User: The target is an archaeal RelE/ParE family toxin from a type II toxin-antitoxin system: MVISQVVWSDKFRKEVTKIKDNKLKEKLQKPIENIIDSPELGKPLRYDLKGERTIYIKPYRLIYAYQGTVLYLLRFEHRKEVYK

The starting design is a 93-residue minibinder: QRYYYRYYRYYYLYRDGRRYYYRLRAAVDEDGSIIVLAEDEDGNEVTITFKRIDDDGEIPPTIDADLTPPFAHIGLRDLARIYWNFEFHDFDQ

This is the structural model for those sequences.
């Protein structure tokens, strides 16, 4: 399967724009490139009906989905640490 | 009301054991689209547009990878990296 389009959602873009840490921003580029090449790499998010997948980028997670050849970058959020 | 300055970057990619080198110049137009002029080592130029589709809709900037020689080595991964560097840099001090 070959991804031919990437949709950068407003929520994702706003979340990334708030990051002031350039090292963290640099860490995001390679995971995004990897899921463009292999969108099945991420772990399915709670086996839900939306087909959302996650990549862990400590301490955050990237939430995405894909349908056909279109990749949707949905959210980038801090993973909750209250679970033990 | 925020202005995006024109930005100059050098971009290289590694493909099949070769390094390709590009000079990139970017501008942001009034609707937020990012217009990138890419120049290769031989002086060939291409314009890459990261079209911003209406913010009131649900469709953010779309990256579409359909470049022809001599720019065919620039794939969707590279376009995503280029977009990333121009979209998420703080050009304002």
């Amino acid at each position: 399967m070959v991804i031919s389009q990437v949709v950068w959602s407003d929520k994702f873009r706003k979340e990334v724009t708030k990051i002031k840490d350039n090292k963290l921003k640099e860490k995001l580029q390679k995971p995004i490139e990897n899921i463009i090449d292999s969108p099945e790499l991420g772990k399915p998010l709670r086996y839900d009906l939306k087909g959302e997948r996650t990549i862990y980028i400590k301490p955050y997670r990237l939430i995405y989905a894909y349908q056909g050849t279109v990749l949707y970058l949905l959210r980038f959020e801090h993973r909750k640490e209250v679970y033990k | 009301q925020r202005y995006y300055y024109r930005y100059y970057r050098y971009y290289y990619l590694y493909r099949d054991g070769r390094r390709y080198y590009y000079r990139l110049r970017a501008a942001v137009d009034e609707d937020g689209s990012i217009i990138v002029l890419a120049e290769d080592e031989d002086g060939n130029e291409v314009t890459i547009t990261f079209k911003r589709i209406d913010d009131d809709g649900e469709i953010p900037p779309t990256i579409d990878a359909d470049l022809t020689p001599p720019f065919a080595h620039i794939g969707l991964r590279d376009l995503a990296r280029i977009y990333w560097n121009f979209e998420f840099h703080d050009f304002d001090q």

What is the site like?

Advisor: It includes a target strand from Gln5 to Trp8, the loop residues beside it, and helical positions between Asp10 and Asp37. Hydrophobic side chains such as Phe12, Val16 and Ile36 mix with charged ones such as Arg13, Lys25 and Glu33. Every structure and binding effect discussed here is computed, not measured.

User: How would you characterise the impact of the binder substitutions P60N and F88Y on the bound state?

Advisor: Pro60 lies in a loop and Phe88 in the helix. Their contacts are unknown, because the starting design cannot be placed reliably on the target. The bound state is predicted to be destabilised, and no dependable structure emerges to explain why.

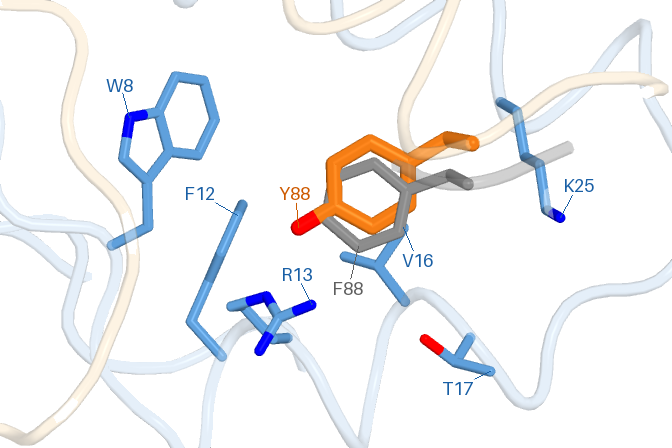
F88Y is shown with target Trp8, Arg13, Val16 and Lys25, the old side chain in gray, the new in orange and the target's residues in blue. In every panel, a dashed line is a polar contact in that particular model; the discussion ignores those that don't recur across predictions.

User: I'm worried W84I might wreck binding. Should I be?

Advisor: Trp84 is a helix residue with no assignable partners. Yes, binding is predicted to worsen. Placement stays uncertain, though losing a broad aromatic surface may be the cost.

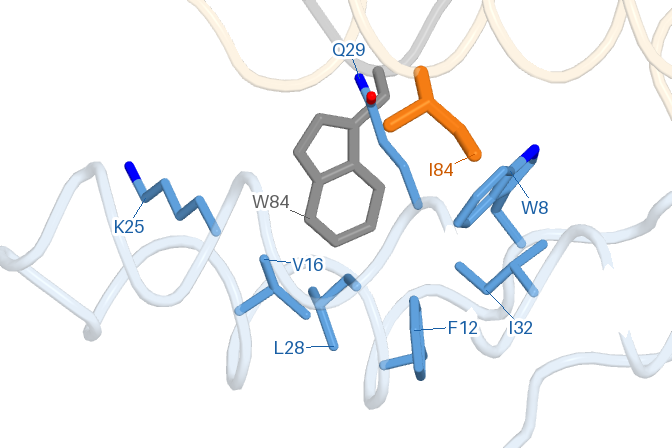
W84I is shown with target Phe12, Val16, Leu28 and Ile32.

User: Following N85L and F88N, how does the binder compare with the running best?

Advisor: Neither helix residue has defined contacts. The variant is predicted to bind worse than the start, still the running best. One position turns hydrophobic and the other polar, but no trustworthy interface shows which matters.

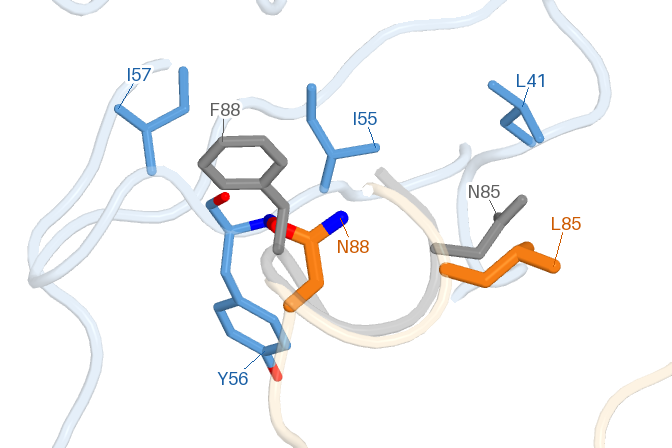
N85L and F88N appear with target Leu41, Ile55, Tyr56 and Ile57, the old binder overlaid on the new pose.

User: Is it true, as my colleague thinks, that the D55G and R77L variant binds more poorly?

Advisor: Asp55 is in a loop and Arg77 in the helix, both without known partners. The prediction agrees with your colleague. Removing these charges leaves the binding mode unresolved.

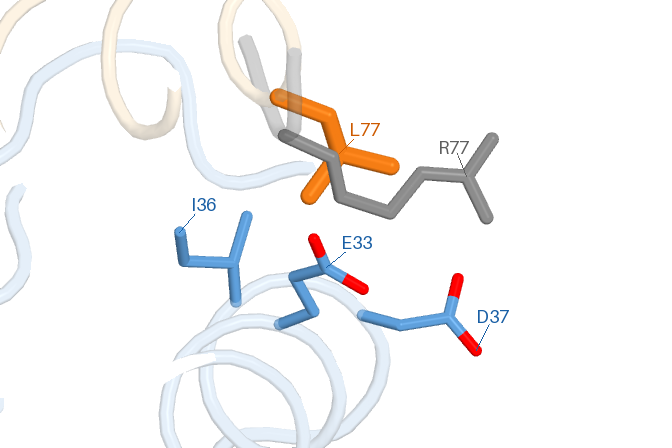
R77L is shown with target Glu33, Ile36 and Asp37.

User: Imagine a version differing only by P60R and F88L. How would its affinity compare?

Advisor: These are the loop proline and helix phenylalanine again, their contacts undefined. Predicted affinity is lower, with no reliable geometry to supply a reason.

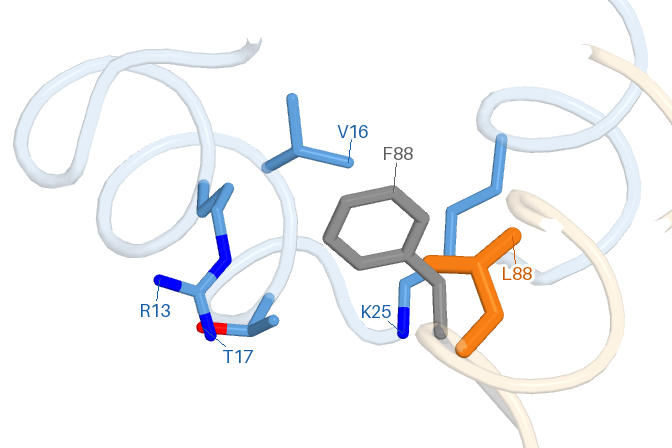
F88L is shown with target Arg13, Val16, Thr17 and Lys25.

User: What does F88Y alone do to the bound state?

Advisor: Phe88 still has no settled partners. The modelled bound state is destabilised. Placement remains doubtful, but this isolated substitution suggests that a hydroxyl on the ring is unwelcome.

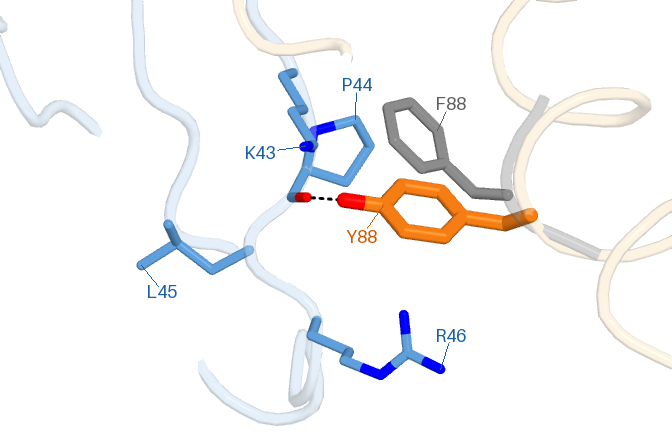
F88Y appears with target Lys43, Pro44, Leu45 and Arg46, the old binder overlaid on the new pose.

User: Should I worry about P61V with R77Q?

Advisor: Pro61 sits in the fifth strand and, like Arg77, has no assignable contacts. No, predicted binding improves greatly, and this becomes the running best.

The binder now has a defined position. Val61 forms a backbone-to-backbone hydrogen bond with target Val6 and rests against target Trp8. Gln77 hydrogen-bonds to the backbone of target Glu33 and touches target Ile36. Valine favours strands and has the backbone NH that proline lacks, which may permit strand pairing, but neither substitution can be credited alone.

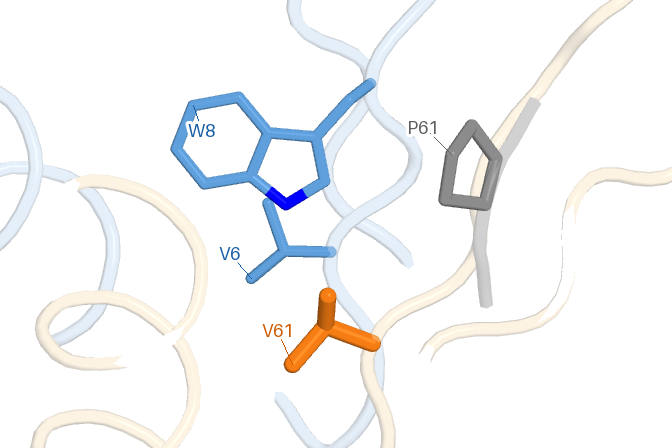
P61V appears with target Val6 and Trp8, the old binder overlaid on the new pose.

User: After R81S and E87D, how does binding compare?

Advisor: In the helix, Arg81 hydrogen-bonds to target Gln29 and forms a salt bridge with target Glu33, while Glu87 grazes target Arg13. Computed binding is far worse. The binder loses its defined placement, perhaps because the shorter side chains cannot reach those partners.

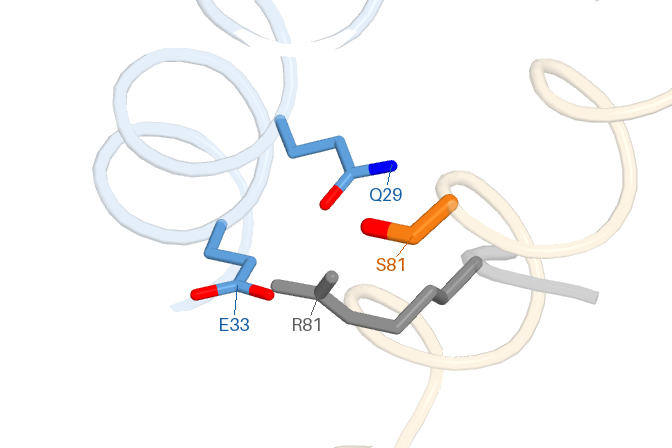
R81S is shown with target Gln29 and Glu33.

User: My colleague expects Q77Y to bind more poorly. What is your opinion?

Advisor: Gln77 bonds to the backbone of target Glu33 and leans on target Ile36. Yes, binding is predicted to be much poorer, and the complex becomes uncertain. A rigid, bulky ring probably cannot reproduce the fit of a slender amide.

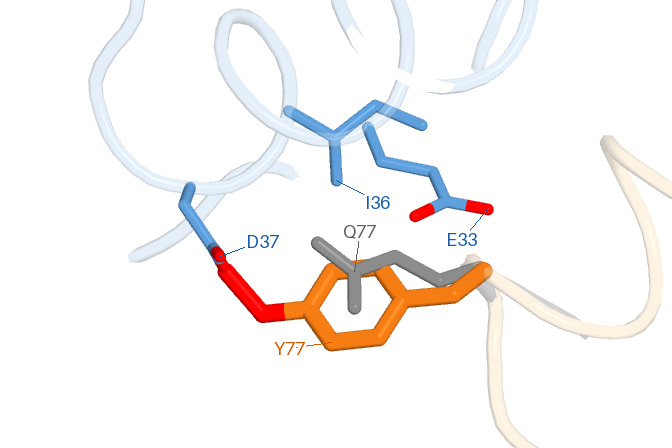
Q77Y is shown with target Glu33, Ile36 and Asp37.

User: Suppose the only differences are Y83F and D92N. What happens to affinity?

Advisor: Tyr83, in the helix, lies against target Trp8, while the loop residue Asp92 has no lasting contact. Predicted affinity is much higher, and both substitutions carry forward.

Phe83 keeps the Trp8 contact, Asn92 brushes target Thr17, and binder His89 now meets target Lys25. Shedding a hydroxyl may ease burial beside Trp8, and removing a charge may also help. This step does not separate the two.

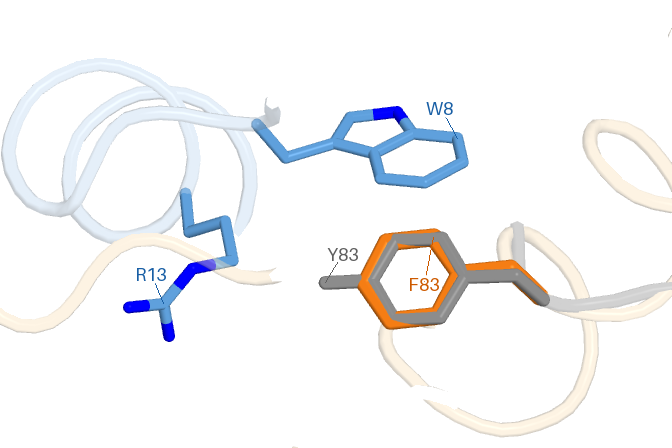
Y83F is shown with target Trp8 and Arg13.

User: How do F83D and H89L affect the bound state?

Advisor: Phe83 touches target Trp8, and His89, further along the helix, touches target Asn22 and Lys25. The bound state is predicted to be strongly destabilised, with no dependable arrangement left. Burying a carboxylate against tryptophan is plausibly costly, though losing the histidine may contribute.

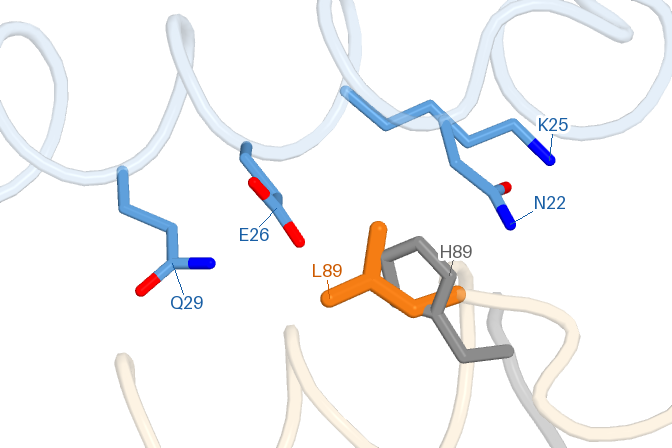
H89L is shown with target Asn22, Lys25, Glu26 and Gln29.

User: Could I63W with A80L wreck binding?

Advisor: Ile63, in the fifth strand, makes a backbone hydrogen bond to target Gln5, and both it and the helix residue Ala80 sit against target Trp8. Yes, binding is predicted to worsen sharply. The binder can no longer be placed reliably, possibly because the larger side chains crowd Trp8.

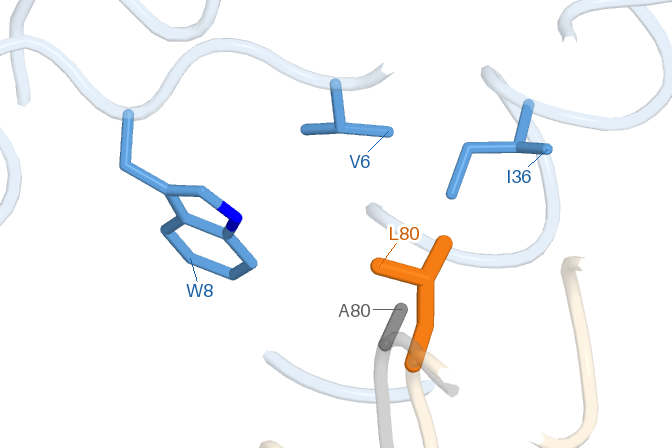
A80L is shown with target Val6, Trp8 and Ile36.

User: Following L76I, how does the binder compare with the running best?

Advisor: Leu76, in the helix, contacts target Ile3, Ser4, Gln5, Val6 and Ile36. The variant is predicted to bind better and becomes the running best.

Ile76 keeps those partners except Ile36, and binder Thr62 gains a hydrogen bond to the backbone of target Val6. Binder Trp84 loses its contact with target Lys25, and binder Asn85 its bond to target Gln29. Branching nearer the backbone may let the binder settle more snugly along the target strand.

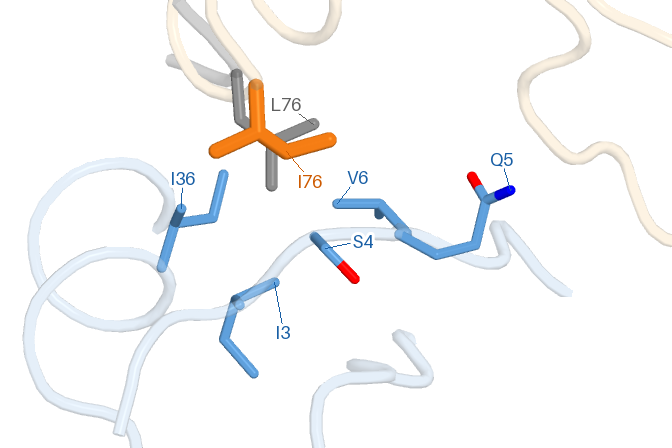
L76I is shown with target Ile3, Ser4, Gln5, Val6 and Ile36.

User: Does I76M with F83Y weaken binding, as my colleague thinks?

Advisor: Ile76 covers target Ile3 through Val6, and Phe83 meets target Trp8. Yes, predicted binding is weaker.

Met76 trades Ile3 for Ile36, while Tyr83 stays on Trp8. Binder Ala80 regains Trp8 and Asn85 regains Gln29, but Thr62 loses its hydrogen bonds to target Gln5 and Val6, and Gln77 its bond to target Asp37. Those losses may outweigh the gains.

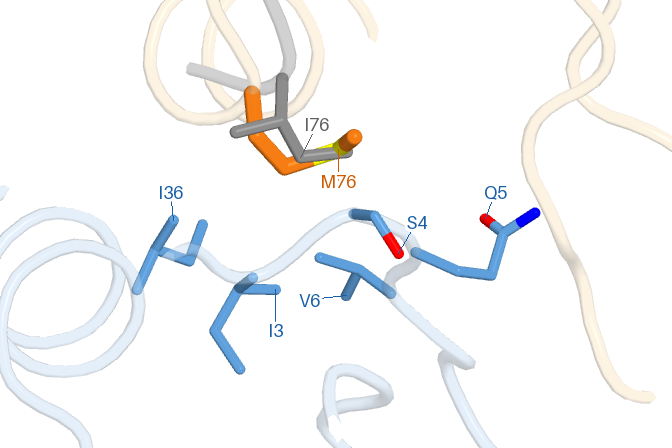
I76M is shown with target Ile3, Ser4, Gln5, Val6 and Ile36.

User: Imagine I63V paired with F83Y instead. How would affinity compare?

Advisor: Ile63 and Phe83 both touch target Trp8, and Ile63 has its backbone bond to target Gln5. Expected affinity is far lower.

Val63 keeps that bond but no longer reaches Trp8, although Tyr83 does. Binder Thr62 rests on target Val7 and loses its bonds to Gln5 and Val6. Looser packing may unsettle the strand, with the restored hydroxyl possibly adding to the cost.

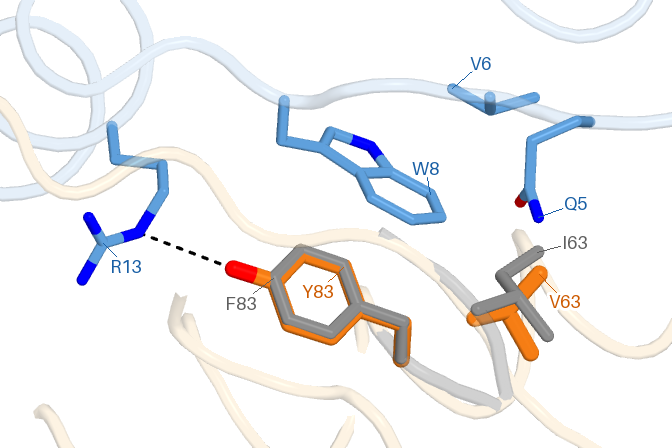
I63V and F83Y are shown with target Gln5, Val6, Trp8 and Arg13.

User: What is the impact of F83M and F88M on the bound state?

Advisor: Phe83 contacts target Trp8. Phe88 lies against target Arg13 and Val16, with a backbone hydrogen bond to Lys25. The computed bound state is greatly destabilised and its geometry becomes unreliable. Flexible methionines probably replace flat, rigid rings poorly.

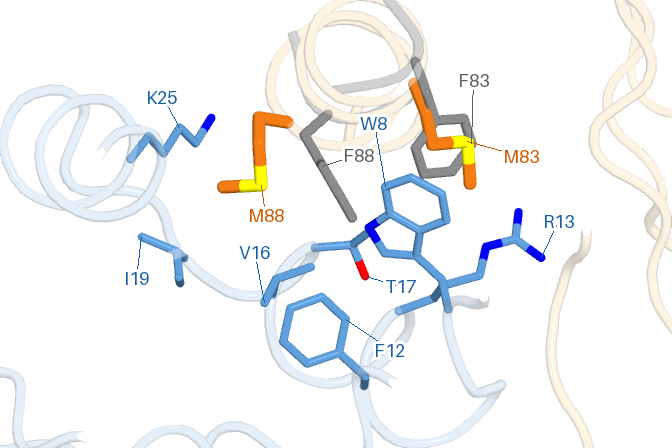
F83M and F88M are shown with target Trp8, Arg13, Val16 and Lys25.

User: Should R52T with V61R concern me?

Advisor: Arg52, in the fourth strand, is near the similarly charged target Arg13. Val61 now pairs its backbone with target Trp8 and touches both Trp8 and Arg13. Yes, predicted binding is far worse, with no clear placement. Any relief from removing Arg52 may be outweighed by putting a long, positive side chain beside Arg13 at position 61.

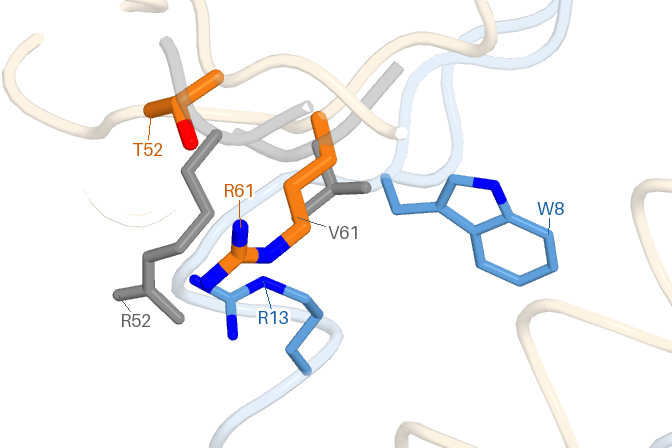
R52T and V61R are shown with target Trp8 and Arg13.

User: Which design is best overall?

Advisor: The one carrying P61V, L76I, R77Q, Y83F and D92N, which has a confidently modelled interface and is predicted to bind far better than the start: QRYYYRYYRYYYLYRDGRRYYYRLRAAVDEDGSIIVLAEDEDGNEVTITFKRIDDDGEIPVTIDADLTPPFAHIGIQDLARIFWNFEFHDFNQ

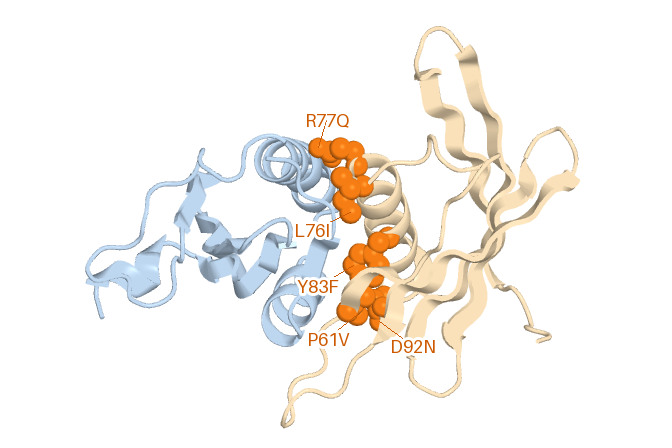
The final complex shows the target in pale blue and the binder in pale orange, with side chains that differ from the start as orange spheres.

User: What does this target want from a binder?

Advisor: The predictions favour a binder strand paired with the target's, using Val61 and Ile63 to flank target Trp8 and Thr62 to hydrogen-bond with target Gln5 and Val6.

Along the binder helix, they favour branched Ile76 against target Ile3 through Val6, and Phe83 on target Trp8. Broad, aromatic Trp84 covers target Phe12, Val16, Leu28, Gln29 and Ile32, while Phe88 meets target Arg13 and Val16, and His89 target Asn22 and Lys25. Polar contacts complete the fit: the amide-bearing Gln77 bonds to target Glu33 and Asp37, and Arg81 and Glu87 form salt bridges with target Glu33 and Arg13 respectively.

They disfavour tyrosine at binder positions 77 and 88, and isoleucine at 84. Less certainly, since the substitutions come in pairs, they argue against proline or arginine at 61, resizing 63, enlarging 80, shortening 81 and 87, and giving up the rings at 83 and 88.